Student: What are the target and the starting binder?

The target, a colicin D immunity protein domain-containing protein from Mycobacteriales: MMADGRADVSRMLAVYEPLLRAFVSGELSADNFEAAYLAKFKQDRSQVPGPEFEVLDGLFADVDDYVADAVLRERAGGLDAEQLRDRARAAYTRLYESRPGPGRV

The starting nanobody: QVQLQESGGGLVQPGGSLRLSCAASGRLSGKYTMSWFRQAPGKEREFVATASHSGYRTFYADSVQGRFTVSRDNAKNTVYLQMNSLKPEDTAVYYCAIRFLGDDFESDEYWGQGTQVTVSS

Co-folded model of the target and the binder:
Amino acid sequence: MMADGRADVSRMLAVYEPLLRAFVSGELSADNFEAAYLAKFKQDRSQVPGPEFEVLDGLFADVDDYVADAVLRERAGGLDAEQLRDRARAAYTRLYESRPGPGRV
Amino acid sequence: QVQLQESGGGLVQPGGSLRLSCAASGRLSGKYTMSWFRQAPGKEREFVATASHSGYRTFYADSVQGRFTVSRDNAKNTVYLQMNSLKPEDTAVYYCAIRFLGDDFESDEYWGQGTQVTVSS
């Protein structure tokens, strides 16, 4: 029996941190981030329900809405690379930069 | 600002099936999960199932795993709960719930009025 579900959450979050950091920093292009994030999210076996997963799932939906081709995006809608990076930055901040110290729930 | 309407409850014999629906309306901006909870008389409300915002992942309480299936239709803002192999222990009022994601401070959860499911001989 697992005594504390927070270890599972931490393990899940560690799986995504390097990928998100590389994209937010500009090291990774939106096209490469899209491919990597979709594959990682679909293959991840460490996912556990909760507020942290909901952030990752929301970003998965944003990645799915990313359209690299400007002509297609103009006609069908979707996110461009800058909008996707903004979404990833918001997720990164929520998951990794605002995470509480020991005295928070 | 968000209204949830459940339907599909009723009386069914053990081993039977029911399909619940919950249609969401109102201001549905942003990302949200859609979930099912239930409350039997004299018991606390308990989690049943949830569909993630993307719909790519679903999660279930152990007591219903393998018997219940949650799904959502994004075009209709509707979540469904297919309940198979029903048992008397499944008797409860079933509630639909929406929880919004993100860091804004909008209302976090909205609940429907509930629909009664009764499994009895």

And where do they meet?

Tutor: Numbering each chain sequentially, the binder's CDR2 lies against target Phe41, Phe53, Asp57 and Phe60, while CDR1 and CDR3 meet Glu54. All structures and outcomes here are computed, with no experimental check. Each round mutates the reference, the best binder so far.

Student: The first round is Y56L/S107I. Binder Tyr56, in CDR2, rests on target Phe41, Lys42 and Phe60; Ser107, in CDR3, has no lasting contact.

Tutor: Predicted binding is much weaker. No reliable pose emerges, so the cause is unclear.

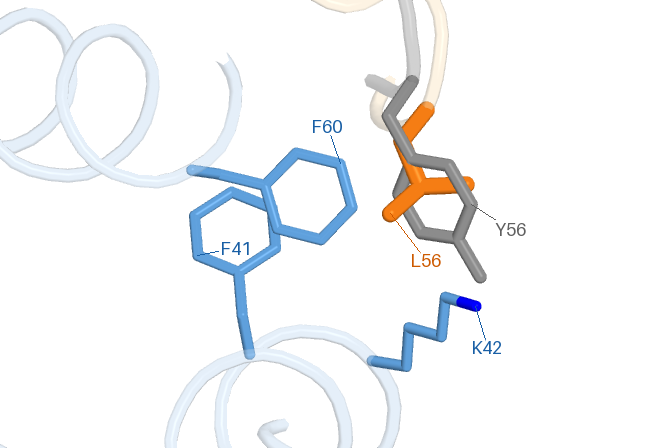
Y56L beside target Phe41, Lys42 and Phe60, with the old side chain gray, the new orange and target residues blue. Here and below, any dashes link polar atoms that lie close in one sampled model; the description keeps to bonds found in a majority of the models.

Student: What about Y56L/E109L? Glu109, in CDR3, has no regular partner.

Tutor: Computed binding goes down. Leu56 keeps target Phe41 and Phe60 but loses Lys42, perhaps because leucine is shorter. Leu109 adds no contact. Binder Asp104 gains a hydrogen bond to target Arg94, while Lys31 loses one to Gly58.

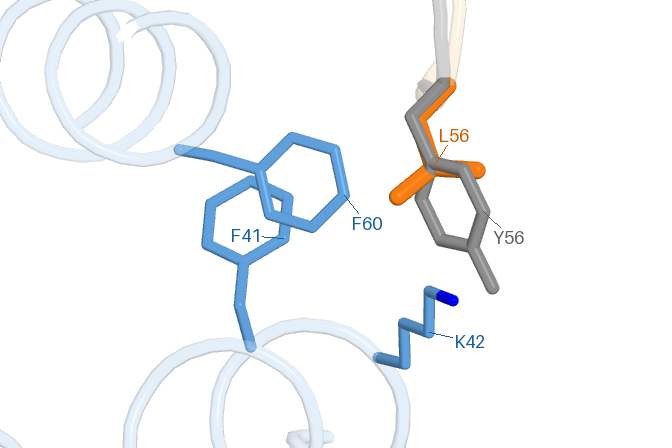
Y56L with target Phe41, Lys42 and Phe60.

Student: And Y56D/L101V? Leu101, in CDR3, leans on target Glu54.

Tutor: This is predicted to destabilize the complex greatly, leaving its arrangement uncertain. Aspartate's charge probably suits the two phenylalanines poorly.

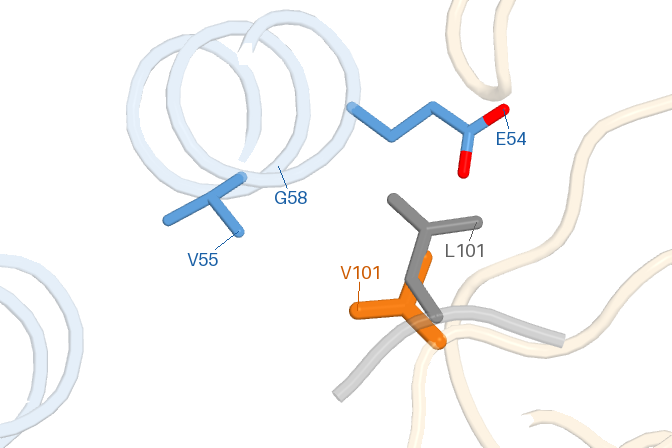
L101V, overlaid on the reference pose, near target Glu54, Val55 and Gly58.

Student: Next is K31I/R57K. Lys31, in CDR1, forms a salt bridge with target Asp62 and hydrogen-bonds to Gly58. Arg57, in CDR2, bonds to Gln47 and the backbone of Phe41 and Lys42.

Tutor: The variant is predicted to bind more weakly. Ile31 touches Glu54 and Gly58 but cannot form the salt bridge; Lys57 keeps Gln47 but drops the backbone bonds. These losses may outweigh CDR3's added packing against target Pro51 and Glu52.

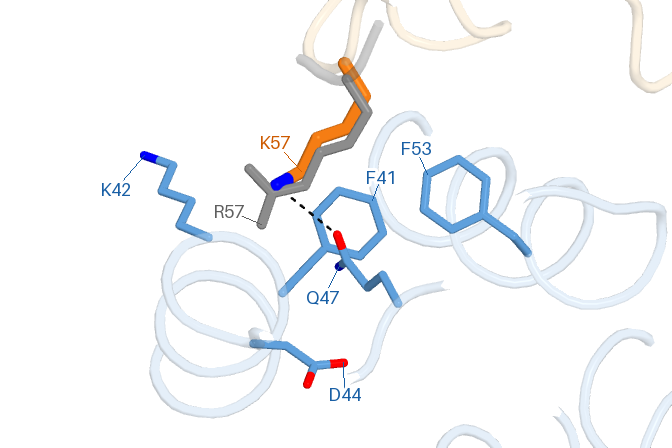
R57K among target Phe41, Lys42, Gln47 and Phe53.

Student: How does S54T/Y56R fare? Ser54, in CDR2, hydrogen-bonds to target Asp57 and touches Phe60.

Tutor: Computed binding falls sharply, with no dependable pose. Arg56 would bring a positive charge near target Lys42, which may be unfavorable.

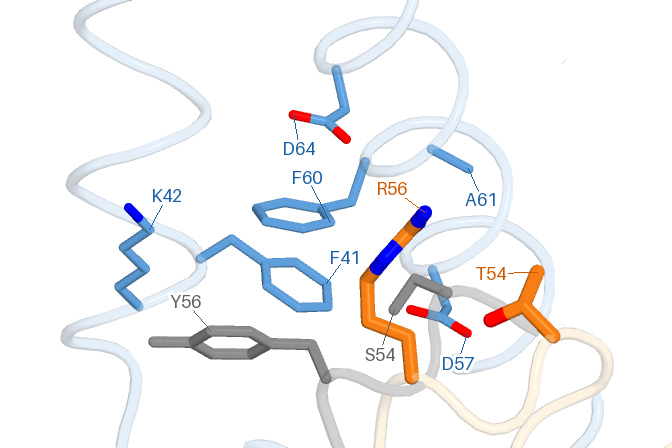
S54T/Y56R near target Phe41, Lys42, Asp57 and Phe60.

Student: Then G30S/Y56I, where Gly30, in CDR1, has no stable contact?

Tutor: Predicted binding is far weaker and the placement unresolved. Branched isoleucine may fit the aromatic patch badly, or serine may restrict the loop.

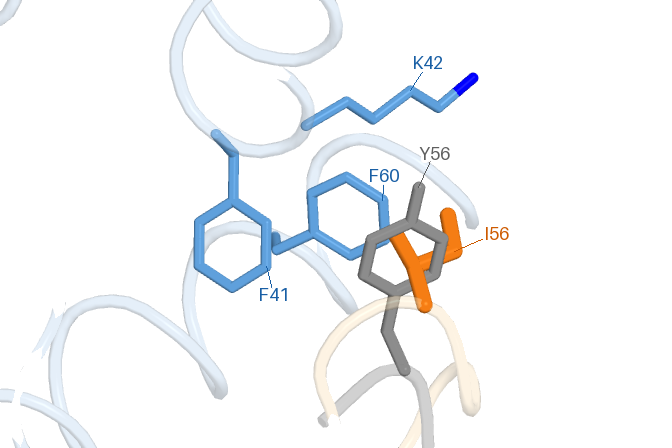
Y56I beside target Phe41, Lys42 and Phe60.

Student: K31R/Y56F keeps the charge facing target Asp62 and the ring against Phe41. What happens?

Tutor: Computed binding goes down steeply. Yet Arg31 retains the salt bridge and Phe56 all three of tyrosine's partners. The hydrogen bond to target Gly58 disappears, as does binder Ser54's contact with Phe60, but that hardly explains so large a drop.

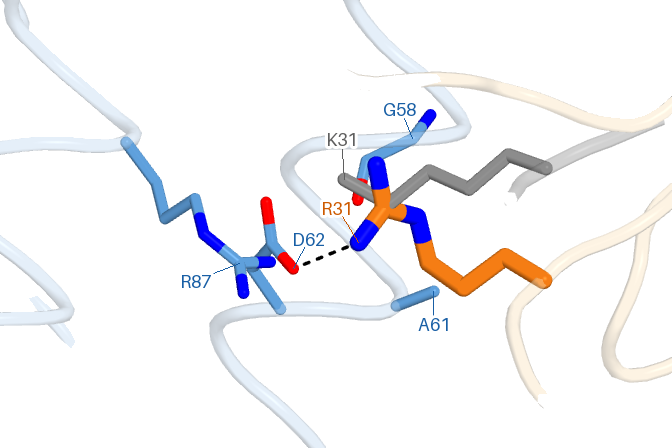
K31R with target Gly58, Ala61, Asp62 and Arg87.

Student: Consider T33H/R99N. Thr33, in CDR1, touches target Glu54, and Arg99, in CDR3, forms a salt bridge with it.

Tutor: The pair is predicted to destabilize the complex severely, and no pose is trustworthy. Histidine may crowd Glu54 just as its charged partner goes.

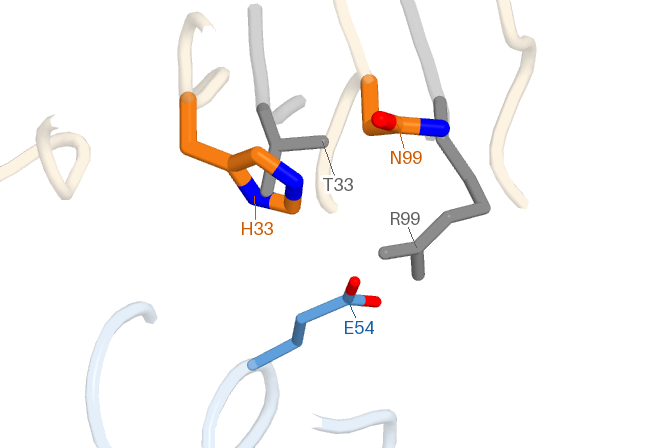
T33H/R99N around target Glu54.

Student: And Y56A/F59Y? Phe59, in CDR2, sits against target Pro49 and Phe53.

Tutor: This binder is predicted to bind much more weakly, with no clear position. Removing the ring at 56 plausibly gives up considerable packing.

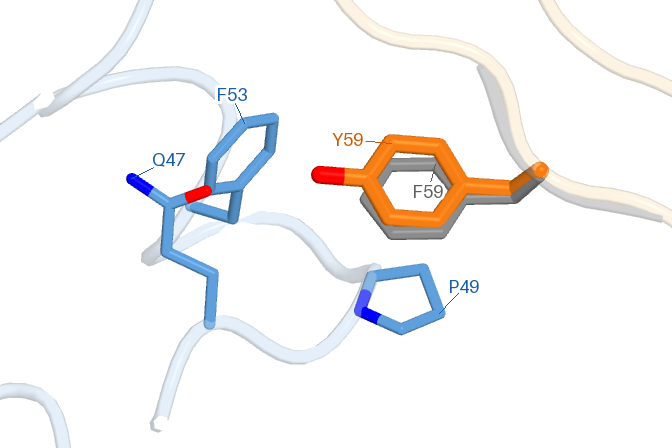
F59Y, overlaid on the reference pose, near target Gln47, Pro49 and Phe53.

Student: R57Y/F59R changes both binder residues that rest on target Phe53.

Tutor: Predicted binding is far weaker, and the docking is uncertain. Tyrosine probably cannot reproduce Arg57's several hydrogen bonds, while Arg59 would put charge on a nonpolar surface.

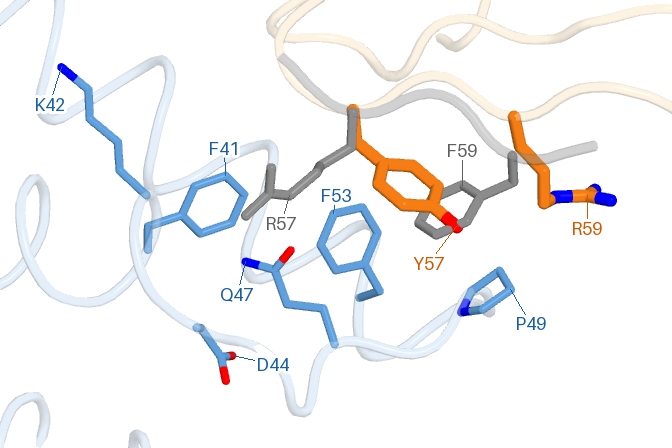
R57Y/F59R near target Phe41, Gln47, Pro49 and Phe53.

Student: What of Y56M/R57H, replacing two neighbors that touch target Phe41?

Tutor: Computed binding drops a long way, without a credible pose. Methionine lacks a flat ring and histidine lacks arginine's reach; either could matter.

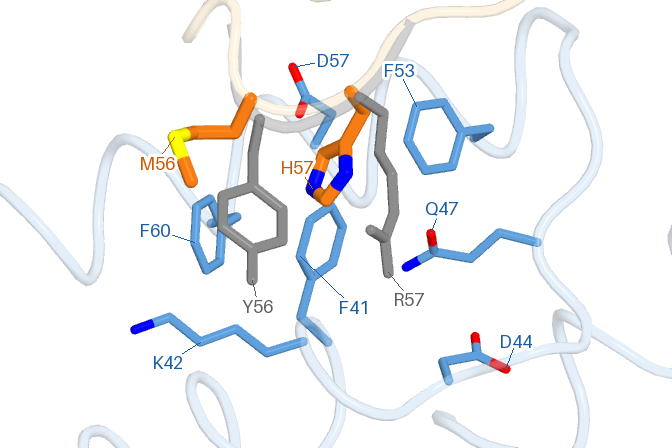
Y56M/R57H, overlaid on the reference pose, near target Phe41, Lys42, Gln47 and Phe60.

Student: Y56F/L101K removes a hydroxyl at the Phe41 patch and replaces the leucine touching target Glu54.

Tutor: It is predicted to destabilize the complex heavily. Lysine might seem a good partner for glutamate, but no convincing pose shows what happens. The reference is still the starting binder.

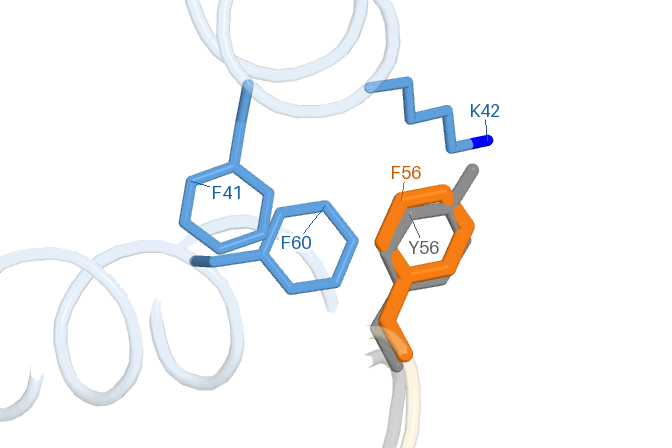
Y56F with target Phe41, Lys42 and Phe60.

Student: Now F105Y/S107I. Neither CDR3 residue touches the target consistently.

Tutor: Predicted binding is stronger, and this becomes the reference. The pose shifts. Tyr105 settles among target Val55, Gly58, Leu59, Arg87, Ala90, Ala91 and Arg94, hydrogen-bonding to Asp62 and the Leu59 backbone. Ile107 meets target Pro51, and framework Phe47 reaches Pro49, though some CDR1 and CDR2 contacts lapse. Tyrosine's hydroxyl probably anchors the ring, but the two mutations' contributions cannot be separated.

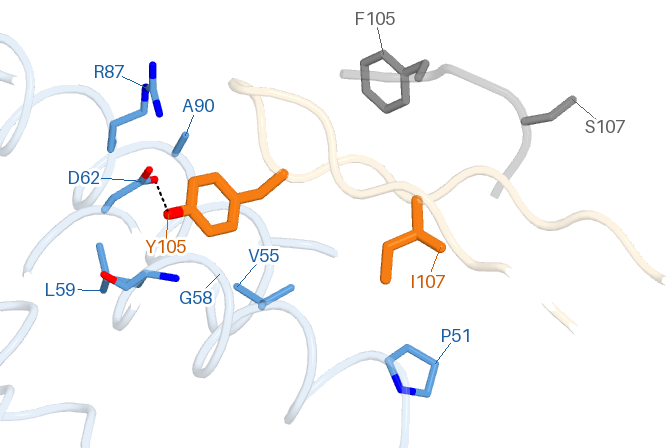
F105Y/S107I, with the old binder overlaid on the new pose, near target Pro51, Val55, Leu59, Asp62 and Arg87.

Student: From there, S54T/R99S? Ser54 still bonds to target Asp57, and Arg99 pairs with Glu54.

Tutor: Computed binding goes up, so both are carried forward. Thr54 keeps the hydrogen bonds and adds packing on Asp57 and Ala61, likely through its methyl group. Ser99 hydrogen-bonds to Glu54, so that salt bridge appears dispensable here. Binder Tyr105 gains a bond to the Gly58 backbone but no longer packs against Arg94. Since S54T also appeared in round five, Y56R looks the likelier problem there, although the reference differed.

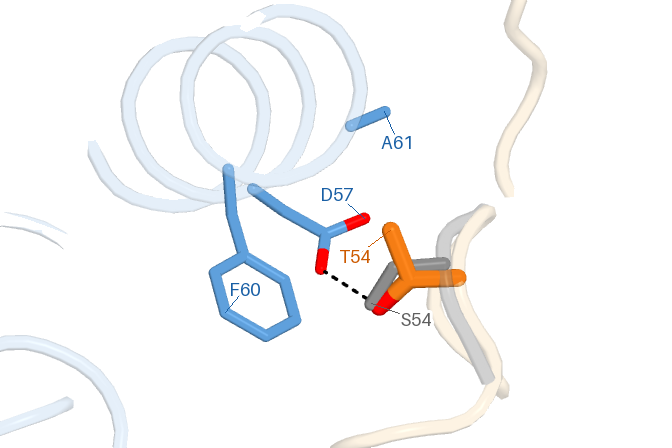
S54T against target Asp57, Phe60 and Ala61.

Student: What about R57A/F59Y? Arg57 bonds to target Phe41, Lys42 and Gln47; Phe59 now covers Gln47, Val48, Pro49 and Phe53.

Tutor: The variant is predicted to bind far more weakly. Ala57 only grazes Phe53, and Tyr59 gains a hydrogen bond to Gln47 but loses Val48. Losing arginine's network is the likelier cause.

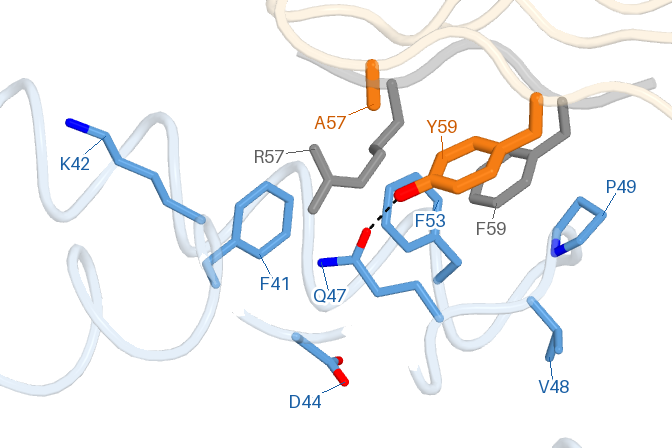
R57A/F59Y among target Phe41, Lys42, Gln47, Val48 and Phe53.

Student: And Y56R/L101V? Tyr56 retains its original partners, while Leu101 now touches target Val55.

Tutor: Predicted binding is much weaker, with no settled pose. Arginine may again suit the patch poorly, and valine may fall short of Val55.

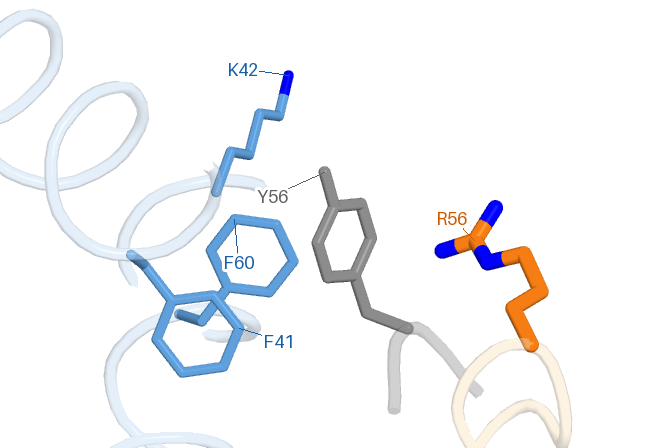
Y56R, overlaid on the reference pose, beside target Phe41, Lys42 and Phe60.

Student: Then S52P/D103S. Ser52, in CDR2, only brushes target Phe53 and Asp57; Asp103, in CDR3, forms a salt bridge with Arg87.

Tutor: These mutations are predicted to stabilize the complex and are kept. Pro52 rests against Phe53 and may stiffen the loop. Ser103 gives up the salt bridge, and binder Arg57 loses its bond to the Phe41 backbone, so contacts explain the gain only partly.

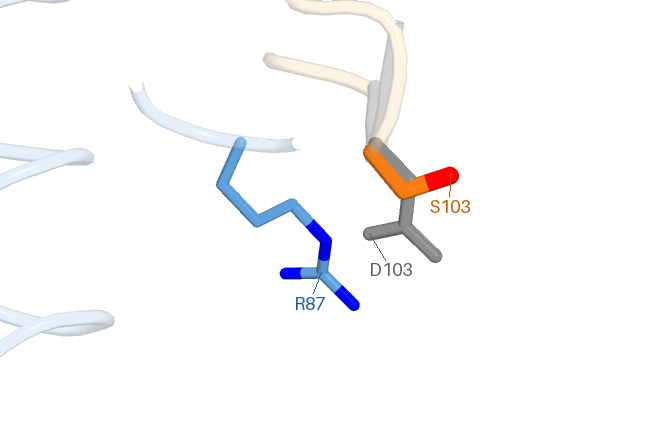
D103S beside target Arg87.

Student: Which design is best overall?

Tutor: That last one, carrying S52P/S54T/R99S/D103S/F105Y/S107I. Its predicted binding is far stronger than the starting binder's, and its interface is modelled with confidence.

Its sequence: QVQLQESGGGLVQPGGSLRLSCAASGRLSGKYTMSWFRQAPGKEREFVATAPHTGYRTFYADSVQGRFTVSRDNAKNTVYLQMNSLKPEDTAVYYCAISFLGSDYEIDEYWGQGTQVTVSS

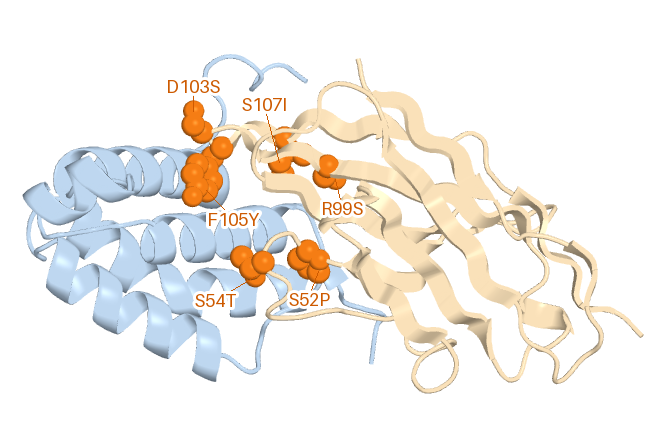
The final complex, with the target pale blue, the binder pale orange and mutated side chains as orange spheres.

Student: So what does this target want from a binder?

Tutor: The predictions favor aromatic rings at three places: Tyr56 on target Phe41, Lys42 and Phe60; Phe59 on Pro49 and Phe53; and Tyr105 between the helices bearing Val55 and Ala90, bonding to Asp62 and nearby backbone.

Around these, they favor long hydrogen-bond donors, with Arg57 reaching the target's Gln47 loop and Lys31 pairing with Asp62. Small hydroxyl side chains, Thr54 and Ser99, suit Asp57 and Glu54. Nonpolar Pro52, Leu101 and Ile107 cover Phe53, Val55 and Pro51.

Avoid replacing Tyr56, Arg57 or Phe59: every variant that does so is predicted to bind more weakly, even with similar side chains. Salt bridges at binder positions 99 and 103 appear optional. Because all mutations came in pairs, these single-position preferences remain inferences.